Our target was a DUF5082 domain-containing protein from Virgibacillus, or possibly one domain of it. Its site ran along a largely helical face, with aliphatic and aromatic side chains bordered by polar and charged ones.

The target's sequence: MDHSYQILLLTNGIHALNSQITNNNADIAKLKKAQTNIIADQKELGSKKTLVTEPNLSNDTWQGKYATEFLEIREEVGNQFTNILQSQIETLLDNISSKIAVLENSNDQLSSTIISKRNEIRFLQQTDGG

The starting design, a 77-residue minibinder with two helices: SSESEEFSKEDKEDLKKLITNDDKTFKLFILNKLIKLLKKILEIYKEIGSDSDSDTKENEKKVKRQIKIVEKLMKIL

Here is the predicted structure of the unmutated complex.
């Protein structure tokens, strides 16, 4: 039996694996760009932290009851600001890094499989073509 | 008493409105920027999460809940 059909199957398999590597690399590039953009946003908004906590009522001329609701709302805005810029972004950056590592490990496995298939094609081409 | 000084009470309320209007405008600006950032984060989670585990899905849900919290806070302002 000739090996032409087996070689065709292996060749088509290599093409599919290479296409998956190309898609993984595009996803990695997109995720790395997202990391850079998110870190830039974190830094830009983070520089405004002191502005979020001000104005401080310690210098105002009124007291107590009229300021209480204002201070509670300001404190809650500051809490949301800190939680978003610290907790949510750091969690996202960790999740992005984990996804990139998964895609890189997938590419390593795909590359090894491609090498194995190429070696099998070479073996089939070198044995009796019948 | 506060009742015998109603003009002083009205003056205090007018001052509170003046100060809170400037602060309110800045806080709304910041909260709006935070919502835009949370929506970016949400879009990135959607791109990660086509095959994501339960931890990534839970993190996405936390972002959705936080968008609602910030939106409610903007309404209180």
């Amino acid at each position: 039996m000739d090996h032409s059909y087996q070689i065709l199957l292996l060749t088509n398999g290599i093409h599919a694996l290479n296409s998956q590597i190309t898609n993984n690399n595009a996803d990695i590039a997109k995720l790395k760009k997202a990391q850079t953009n998110i870190i830039a946003d974190q830094k830009e908004l983070g520089s405004k932290k002191t502005l979020v906590t001000e104005p401080n009522l310690s210098n105002d001329t009124w007291q107590g009851k009229y300021a209480t609701e204002f201070l509670e709302i300001r404190e809650e805005v500051g809490n949301q600001f800190t939680n978003i810029l610290q907790s949510q972004i750091e969690t996202l950056l960790d999740n992005i890094s984990s996804k990139i590592a998964v895609l890189e490990n997938s590419n390593d496995q795909l590359s090894s499989t491609i090498i194995s298939k190429r070696n099998e094609i070479r073996f089939l081409q070198q044995t009796d073509g019948g | 008493s506060s009742e015998s000084e109603e003009f002083s009470k009205e003056d205090k309320e007018d001052l509170k409105k003046l100060i809170t209007n400037d602060d309110k405008t800045f806080k709304l600006f910041i909260l709006n920027k935070l919502i835009k950032l949370l929506k970016k984060i949400l879009e990135i989670y959607k791109e990660i999460g086509s095959d994501s585990d339960s931890d990534t899905k839970e993190n996405e849900k936390k972002v959705k809940r936080q968008i609602k919290i910030v939106e409610k806070l903007m309404k209180i302002l």

Every structure and outcome here was computed, and none was confirmed by experiment. Each design was compared with the parent sequence, meaning the best one up to that point.

## Design 1

We began with F26→H and Q66→R. The binder's F26 lay against the target's L51 and V52, while its Q66 hydrogen-bonded to the target's Q80, N83 and Q88. Under these replacements, predicted binding was about the same, and the parent sequence stayed. Histidine made no lasting contact, but arginine kept the bonds to Q80 and Q88. Either both changes were tolerated or their effects cancelled.

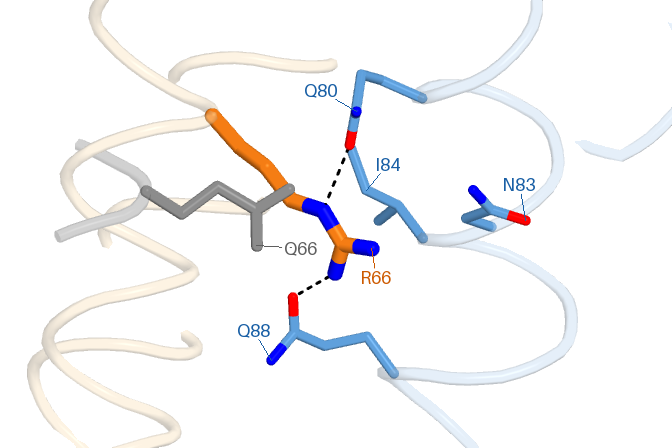
Q66→R beside the target's Q80, N83, I84 and Q88, with the old side chain gray, the new one orange and the target's residues blue. The close-ups each come from a single predicted structure, whose polar contacts are dashed; some don't hold up in repeat predictions, and the text doesn't count them.

## Design 2

Next came T20→V, where the binder's threonine rested on the target's F70. The computed effect was favorable for binding, and this became the parent sequence. Valine kept F70 and also reached the target's W62. It has nearly threonine's shape, with a methyl in place of the hydroxyl, which probably suited those aromatic neighbors.

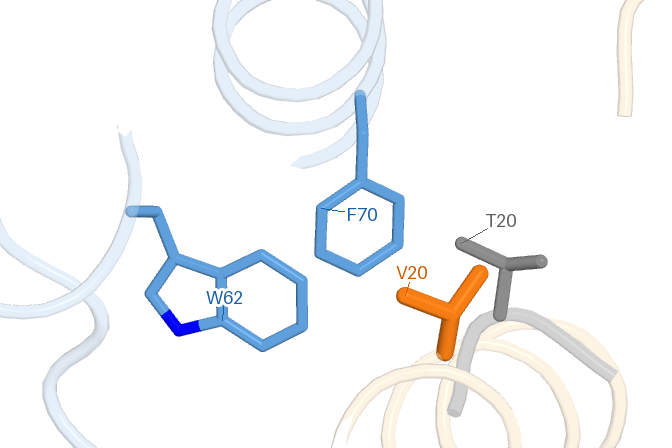
T20→V with the target's W62 and F70.

## Design 3

This design paired V20→L with I44→L. The binder's V20 touched the target's W62 and F70, and its I44 sat among the target's A34, I38, L92 and I96. What the pair did, basically, was cut predicted binding sharply. The leucine at 20 lost its hold on both rings, and the one at 44 lost I96. Both remained hydrophobic, so shape was the likely problem, though either could have been responsible.

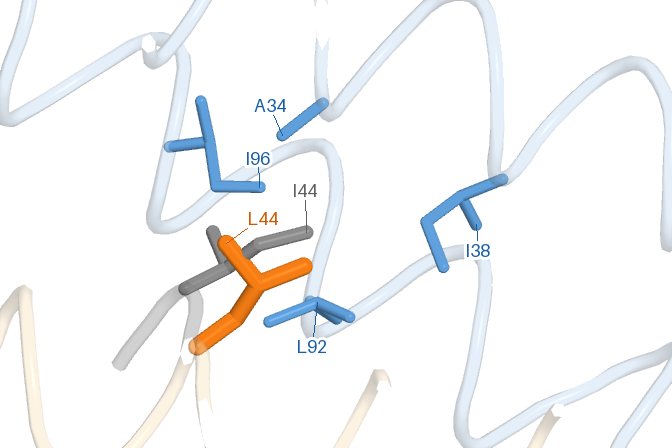
I44→L among the target's A34, I38, L92 and I96.

## Design 4

Let's talk about L38→E and I41→L. The binder's L38 leaned on the target's I84, and its I41 on the target's L92. Together the replacements hurt modelled binding badly. The new leucine actually gained the target's I38, Q88 and I89, but glutamate still faced I84. Putting a charge against that nonpolar side chain may have outweighed the extra packing.

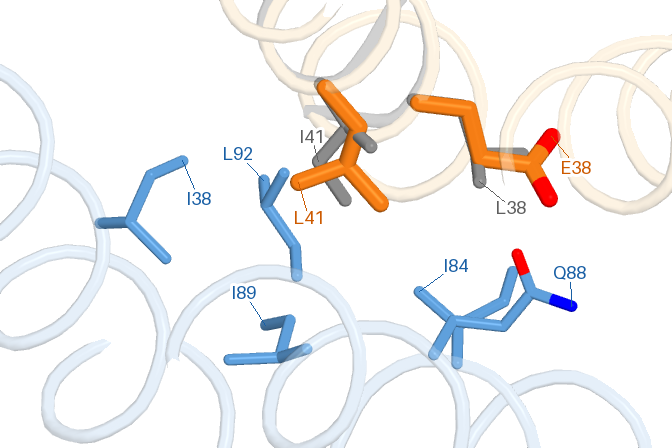
I41→L and L38→E near the target's I38, I84, Q88, I89 and L92.

## Design 5

Here I44→T was made alone, at the binder position surrounded by the target's A34, I38, L92 and I96. This variant was predicted to be a weaker binder than the parent sequence. Threonine kept those neighbors, but the binder shifted, and its K16, I19 and V20 left the target's W62. A smaller, polar side chain probably filled this hydrophobic patch less well.

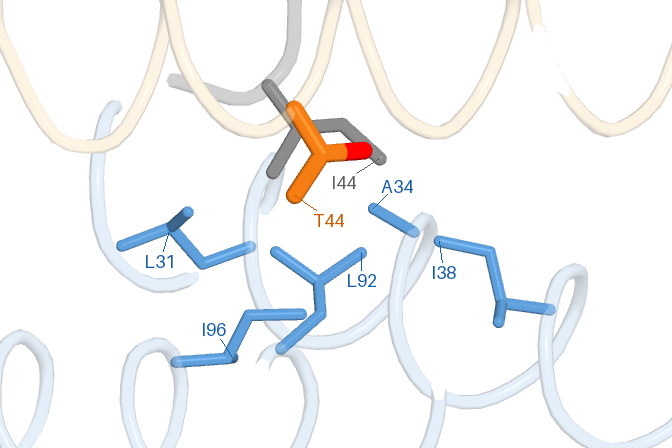
I44→T with the target's L31, A34, I38, L92 and I96.

## Design 6

On the binder's second helix, I69→L replaced a residue that only grazed the target's Q80. Under this replacement, computed binding was worse. Leucine lay against the target's E76, V77 and Q80, yet the binder's K16, I19 and V20 again lost the target's W62. The local gain may have cost contact farther along the interface.

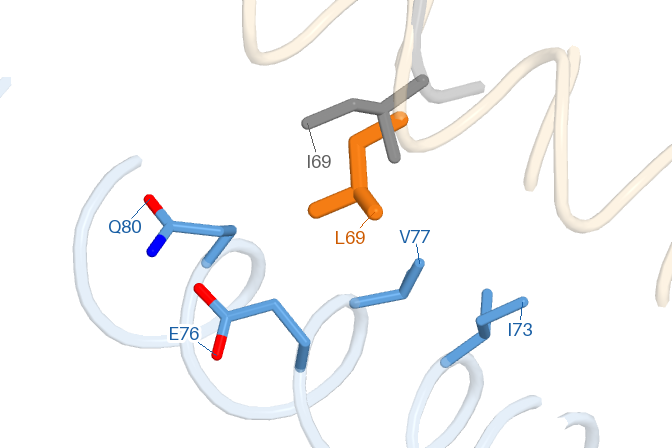
I69→L near the target's E76, V77 and Q80, with the old binder laid onto the new pose.

## Design 7

Then came I30→E and L31→R. The binder's I30 touched the target's V52 and F81, and its L31 touched the target's V77. The predicted effect was strongly unfavorable for binding. The model could not place the binder reliably, so there were no new contacts to read. Burying charges in the hydrophobic middle of the site was plausibly too costly.

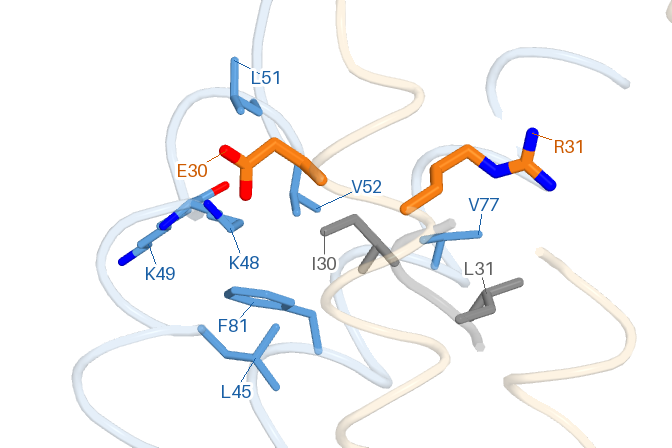
I30→E and L31→R near the target's V52, V77 and F81, with the variant laid onto the earlier design's pose.

## Design 8

This design combined I19→R and L37→E. The binder's I19 rested on the target's W62, and its L37 on the target's D41. What these did, basically, was reduce expected binding. Arginine only brushed W62, and glutamate brought its negative charge close to that of D41. Lost packing, repulsion or both could have explained the drop.

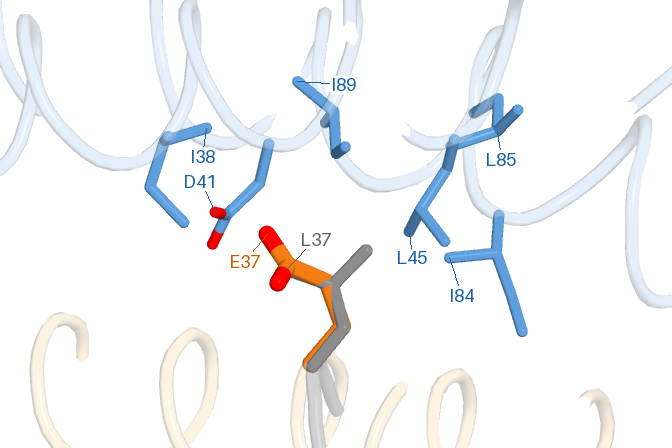
L37→E with the target's D41, L45 and I89.

## Design 9

Let's turn to V63→R and Q66→D. The binder's V63 just skimmed the target's Q88, while its Q66 hydrogen-bonded to the target's Q80, N83 and Q88. The pair greatly hurt predicted binding, and no dependable arrangement of the complex emerged. Aspartate may have been too short to reach partners that glutamine and arginine had both reached, but the replacement at 63 could also have been responsible.

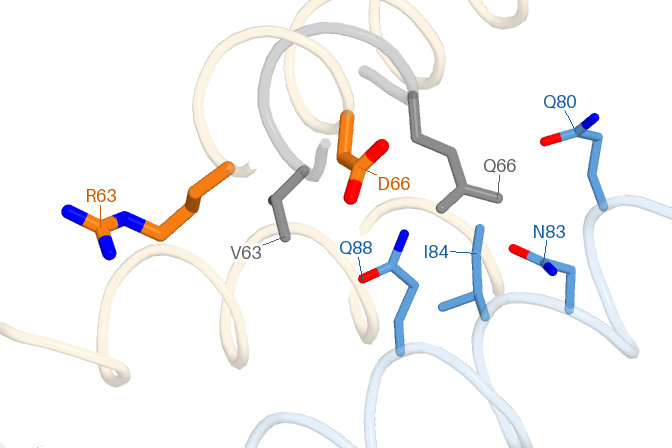
Q66→D and V63→R near the target's Q80, N83 and Q88, with the variant laid onto the earlier design's pose.

## Design 10

With L37→I we returned to the binder's leucine beside the target's D41. This variant was hardly different from the parent sequence in modelled binding, and was not carried forward. Isoleucine added the target's L45 and I89, while the binder's N59 lost a hydrogen bond to the target's N95. Gains and losses apparently balanced, with either uncharged isomer acceptable here.

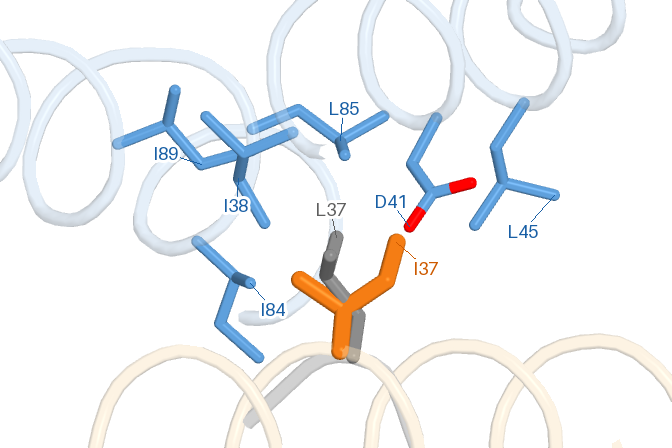
L37→I with the target's D41, L45 and I89.

## Design 11

Next were K16→L and L73→Q. The binder's K16 lay on the target's W62, and its L73 on the target's E76 and V77. Under these replacements, predicted binding was far worse. The leucine at 16 kept W62, but glutamine left V77, the binder moved, and its Q66 lost the target's Q88. Losing a hydrophobic support on the second helix seemed the likelier cause, though it was not tested alone.

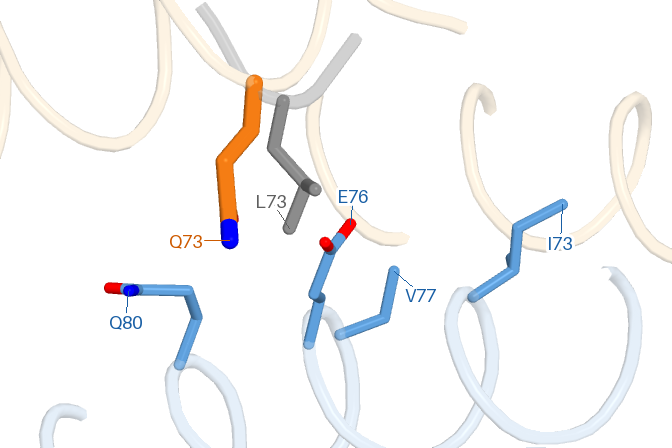
L73→Q near the target's I73, E76, V77 and Q80.

## Design 12

The replacement I48→G removed a binder side chain that met the target's N95, I96 and K99, at a position whose backbone also hydrogen-bonded to K99. The computed effect was strongly unfavorable for binding, and the binder's placement became uncertain. Glycine offers no side chain for packing and tends to loosen helices, so this end of the interface probably lost its anchor.

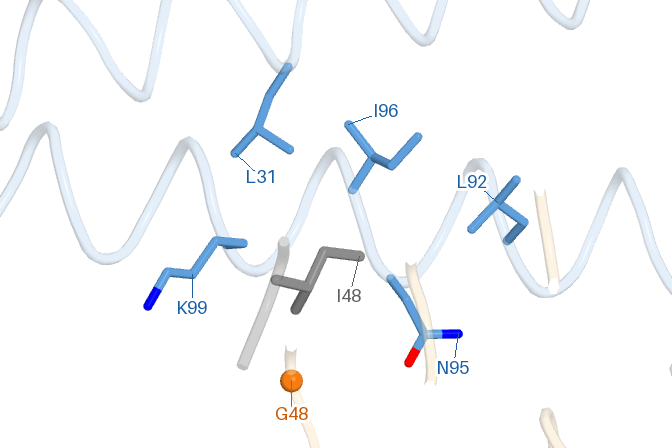
I48→G near the target's N95, I96 and K99, with the variant laid onto the earlier design's pose.

## Design 13

Nearby, Y45→V replaced a binder tyrosine that lay against the target's L92 and N95 and hydrogen-bonded to the backbone of L92. What this did, basically, was reduce predicted binding. Valine scarcely reached L92, the binder shifted, and its K16, I19 and V20 left the target's W62. The position likely needed tyrosine's reach, its hydroxyl or both.

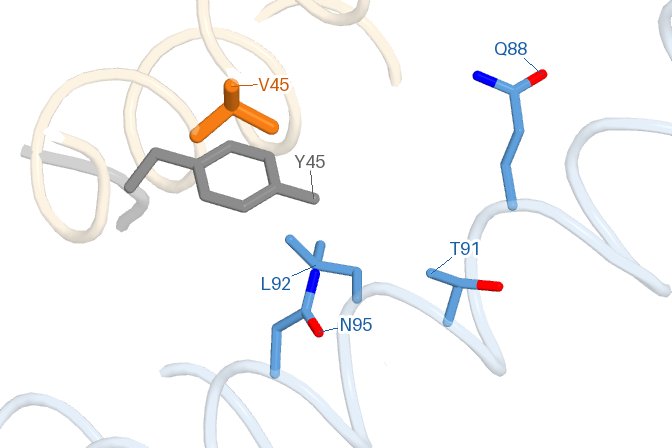
Y45→V with the target's Q88, T91, L92 and N95.

## Design 14

Let's talk about K27→M and E47→F. The binder's K27 touched the target's V52 and V77 and hydrogen-bonded to the backbone of V52, but sat near the target's positive R74. The binder's E47 had no lasting partner in the parent sequence. The pair helped predicted binding, and both joined V20 in the new parent sequence.

Methionine lay against R74 and V77 without the like charge, and phenylalanine settled against the target's D27, K30 and L31. Relieved repulsion and added packing were both plausible reasons, and this design could not separate them.

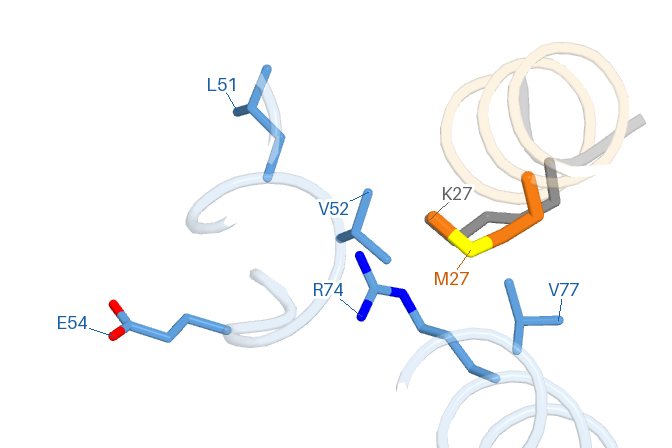
K27→M with the target's V52, R74 and V77.

## Design 15

Then came L31→W and L34→Y. The binder's L31 touched the target's V77, and its L34 the target's F81 and I84. This variant was predicted to be a much weaker binder than the parent sequence. Tryptophan lost V77, tyrosine kept only F81, and the binder shifted, its V20 leaving the target's W62. The rings were probably too bulky for this closely fitted middle stretch.

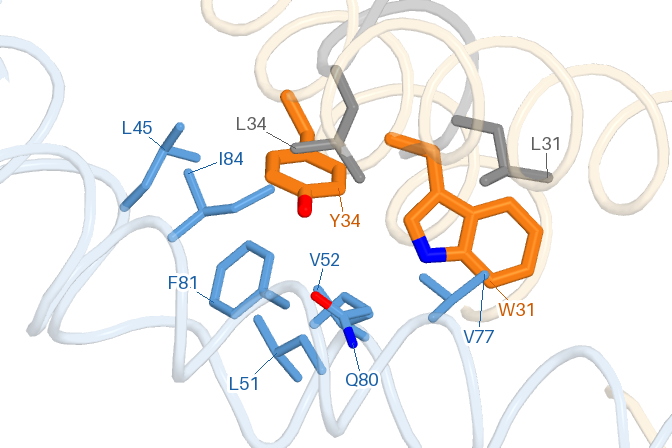
L34→Y and L31→W near the target's V52, V77, F81 and I84.

## Design 16

The replacements D11→F and K75→S changed binder residues that had no consistent contact with the target. Under them, computed binding was essentially unaffected, and the parent sequence stayed. Neither new residue engaged the target, which suggested that an aromatic ring offered little without a surface to meet.

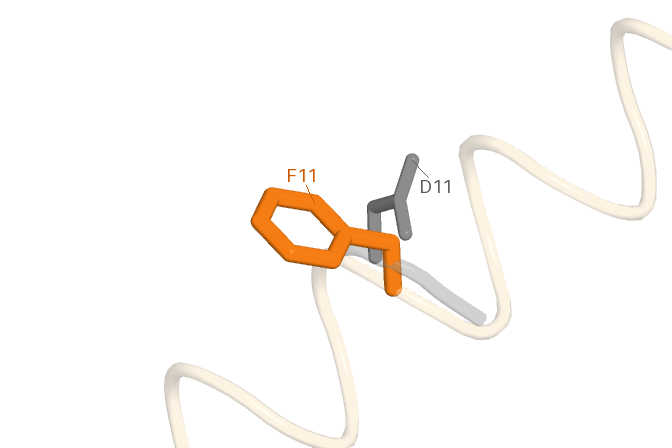
D11→F, with no target residue close enough to be drawn.

## Design 17

This design carried L18→H and I76→M. The binder's L18 had no regular partner on the target, and its I76 touched the target's I73. The predicted effect was roughly neutral for binding, and neither replacement was kept. Histidine stayed out of the interface and methionine kept I73, so one hydrophobic side chain apparently stood in for another.

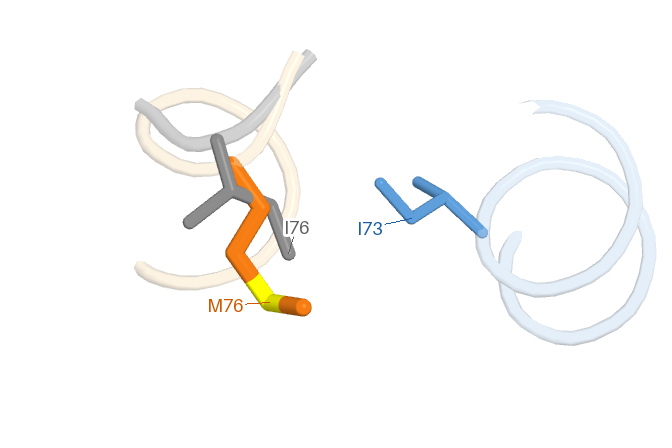
I76→M beside the target's I73.

## What the predictions favored

The best design overall was design 14, carrying T20→V, K27→M and E47→F. Its predicted binding was far better than the starting design's, and its interface was modelled with confidence.

Its sequence: SSESEEFSKEDKEDLKKLIVNDDKTFMLFILNKLIKLLKKILEIYKFIGSDSDSDTKENEKKVKRQIKIVEKLMKIL

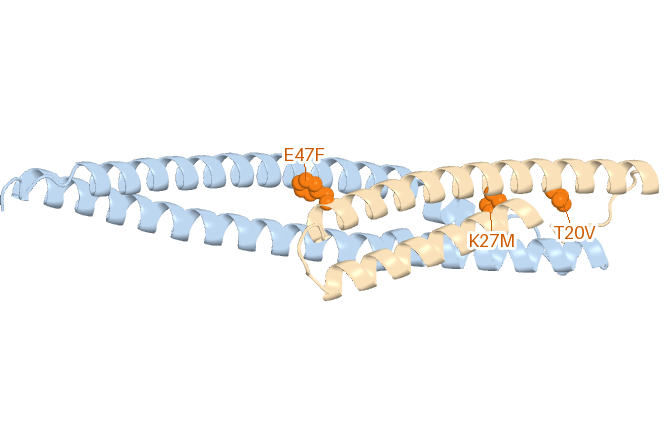
The whole final complex, with the target pale blue, the binder pale orange and the side chains that differ from the start as orange spheres.

So what did this target want? The predictions favored a long, well-fitted hydrophobic stripe on the binder's first helix. At one end, a compact valine at 20 met the target's W62. In the middle, aliphatic residues at 30, 31, 34 and 38 covered the target's V52, V77, F81 and I84. At the other end, the binder's I44, Y45 and I48 held the surface around the target's L92, N95 and I96, each with single-replacement evidence behind it. Methionine at 27, by the target's R74, and phenylalanine at 47, by the target's L31, were favored as a pair.

On the second helix, the favored arrangement was a hydrophobic residue at 73 against the target's V77, and a long hydrogen-bonding side chain at 66 facing the target's Q80 and Q88.

The predictions argued against shrinking the side chains at 44, 45 and 48. With less certainty, since the changes came in pairs, they also argued against charges within the stripe, bulky rings at 31 and 34, and an acid beside the target's D41. Even swaps between isoleucine and leucine needed care, because extra contact at one position could come with losses elsewhere.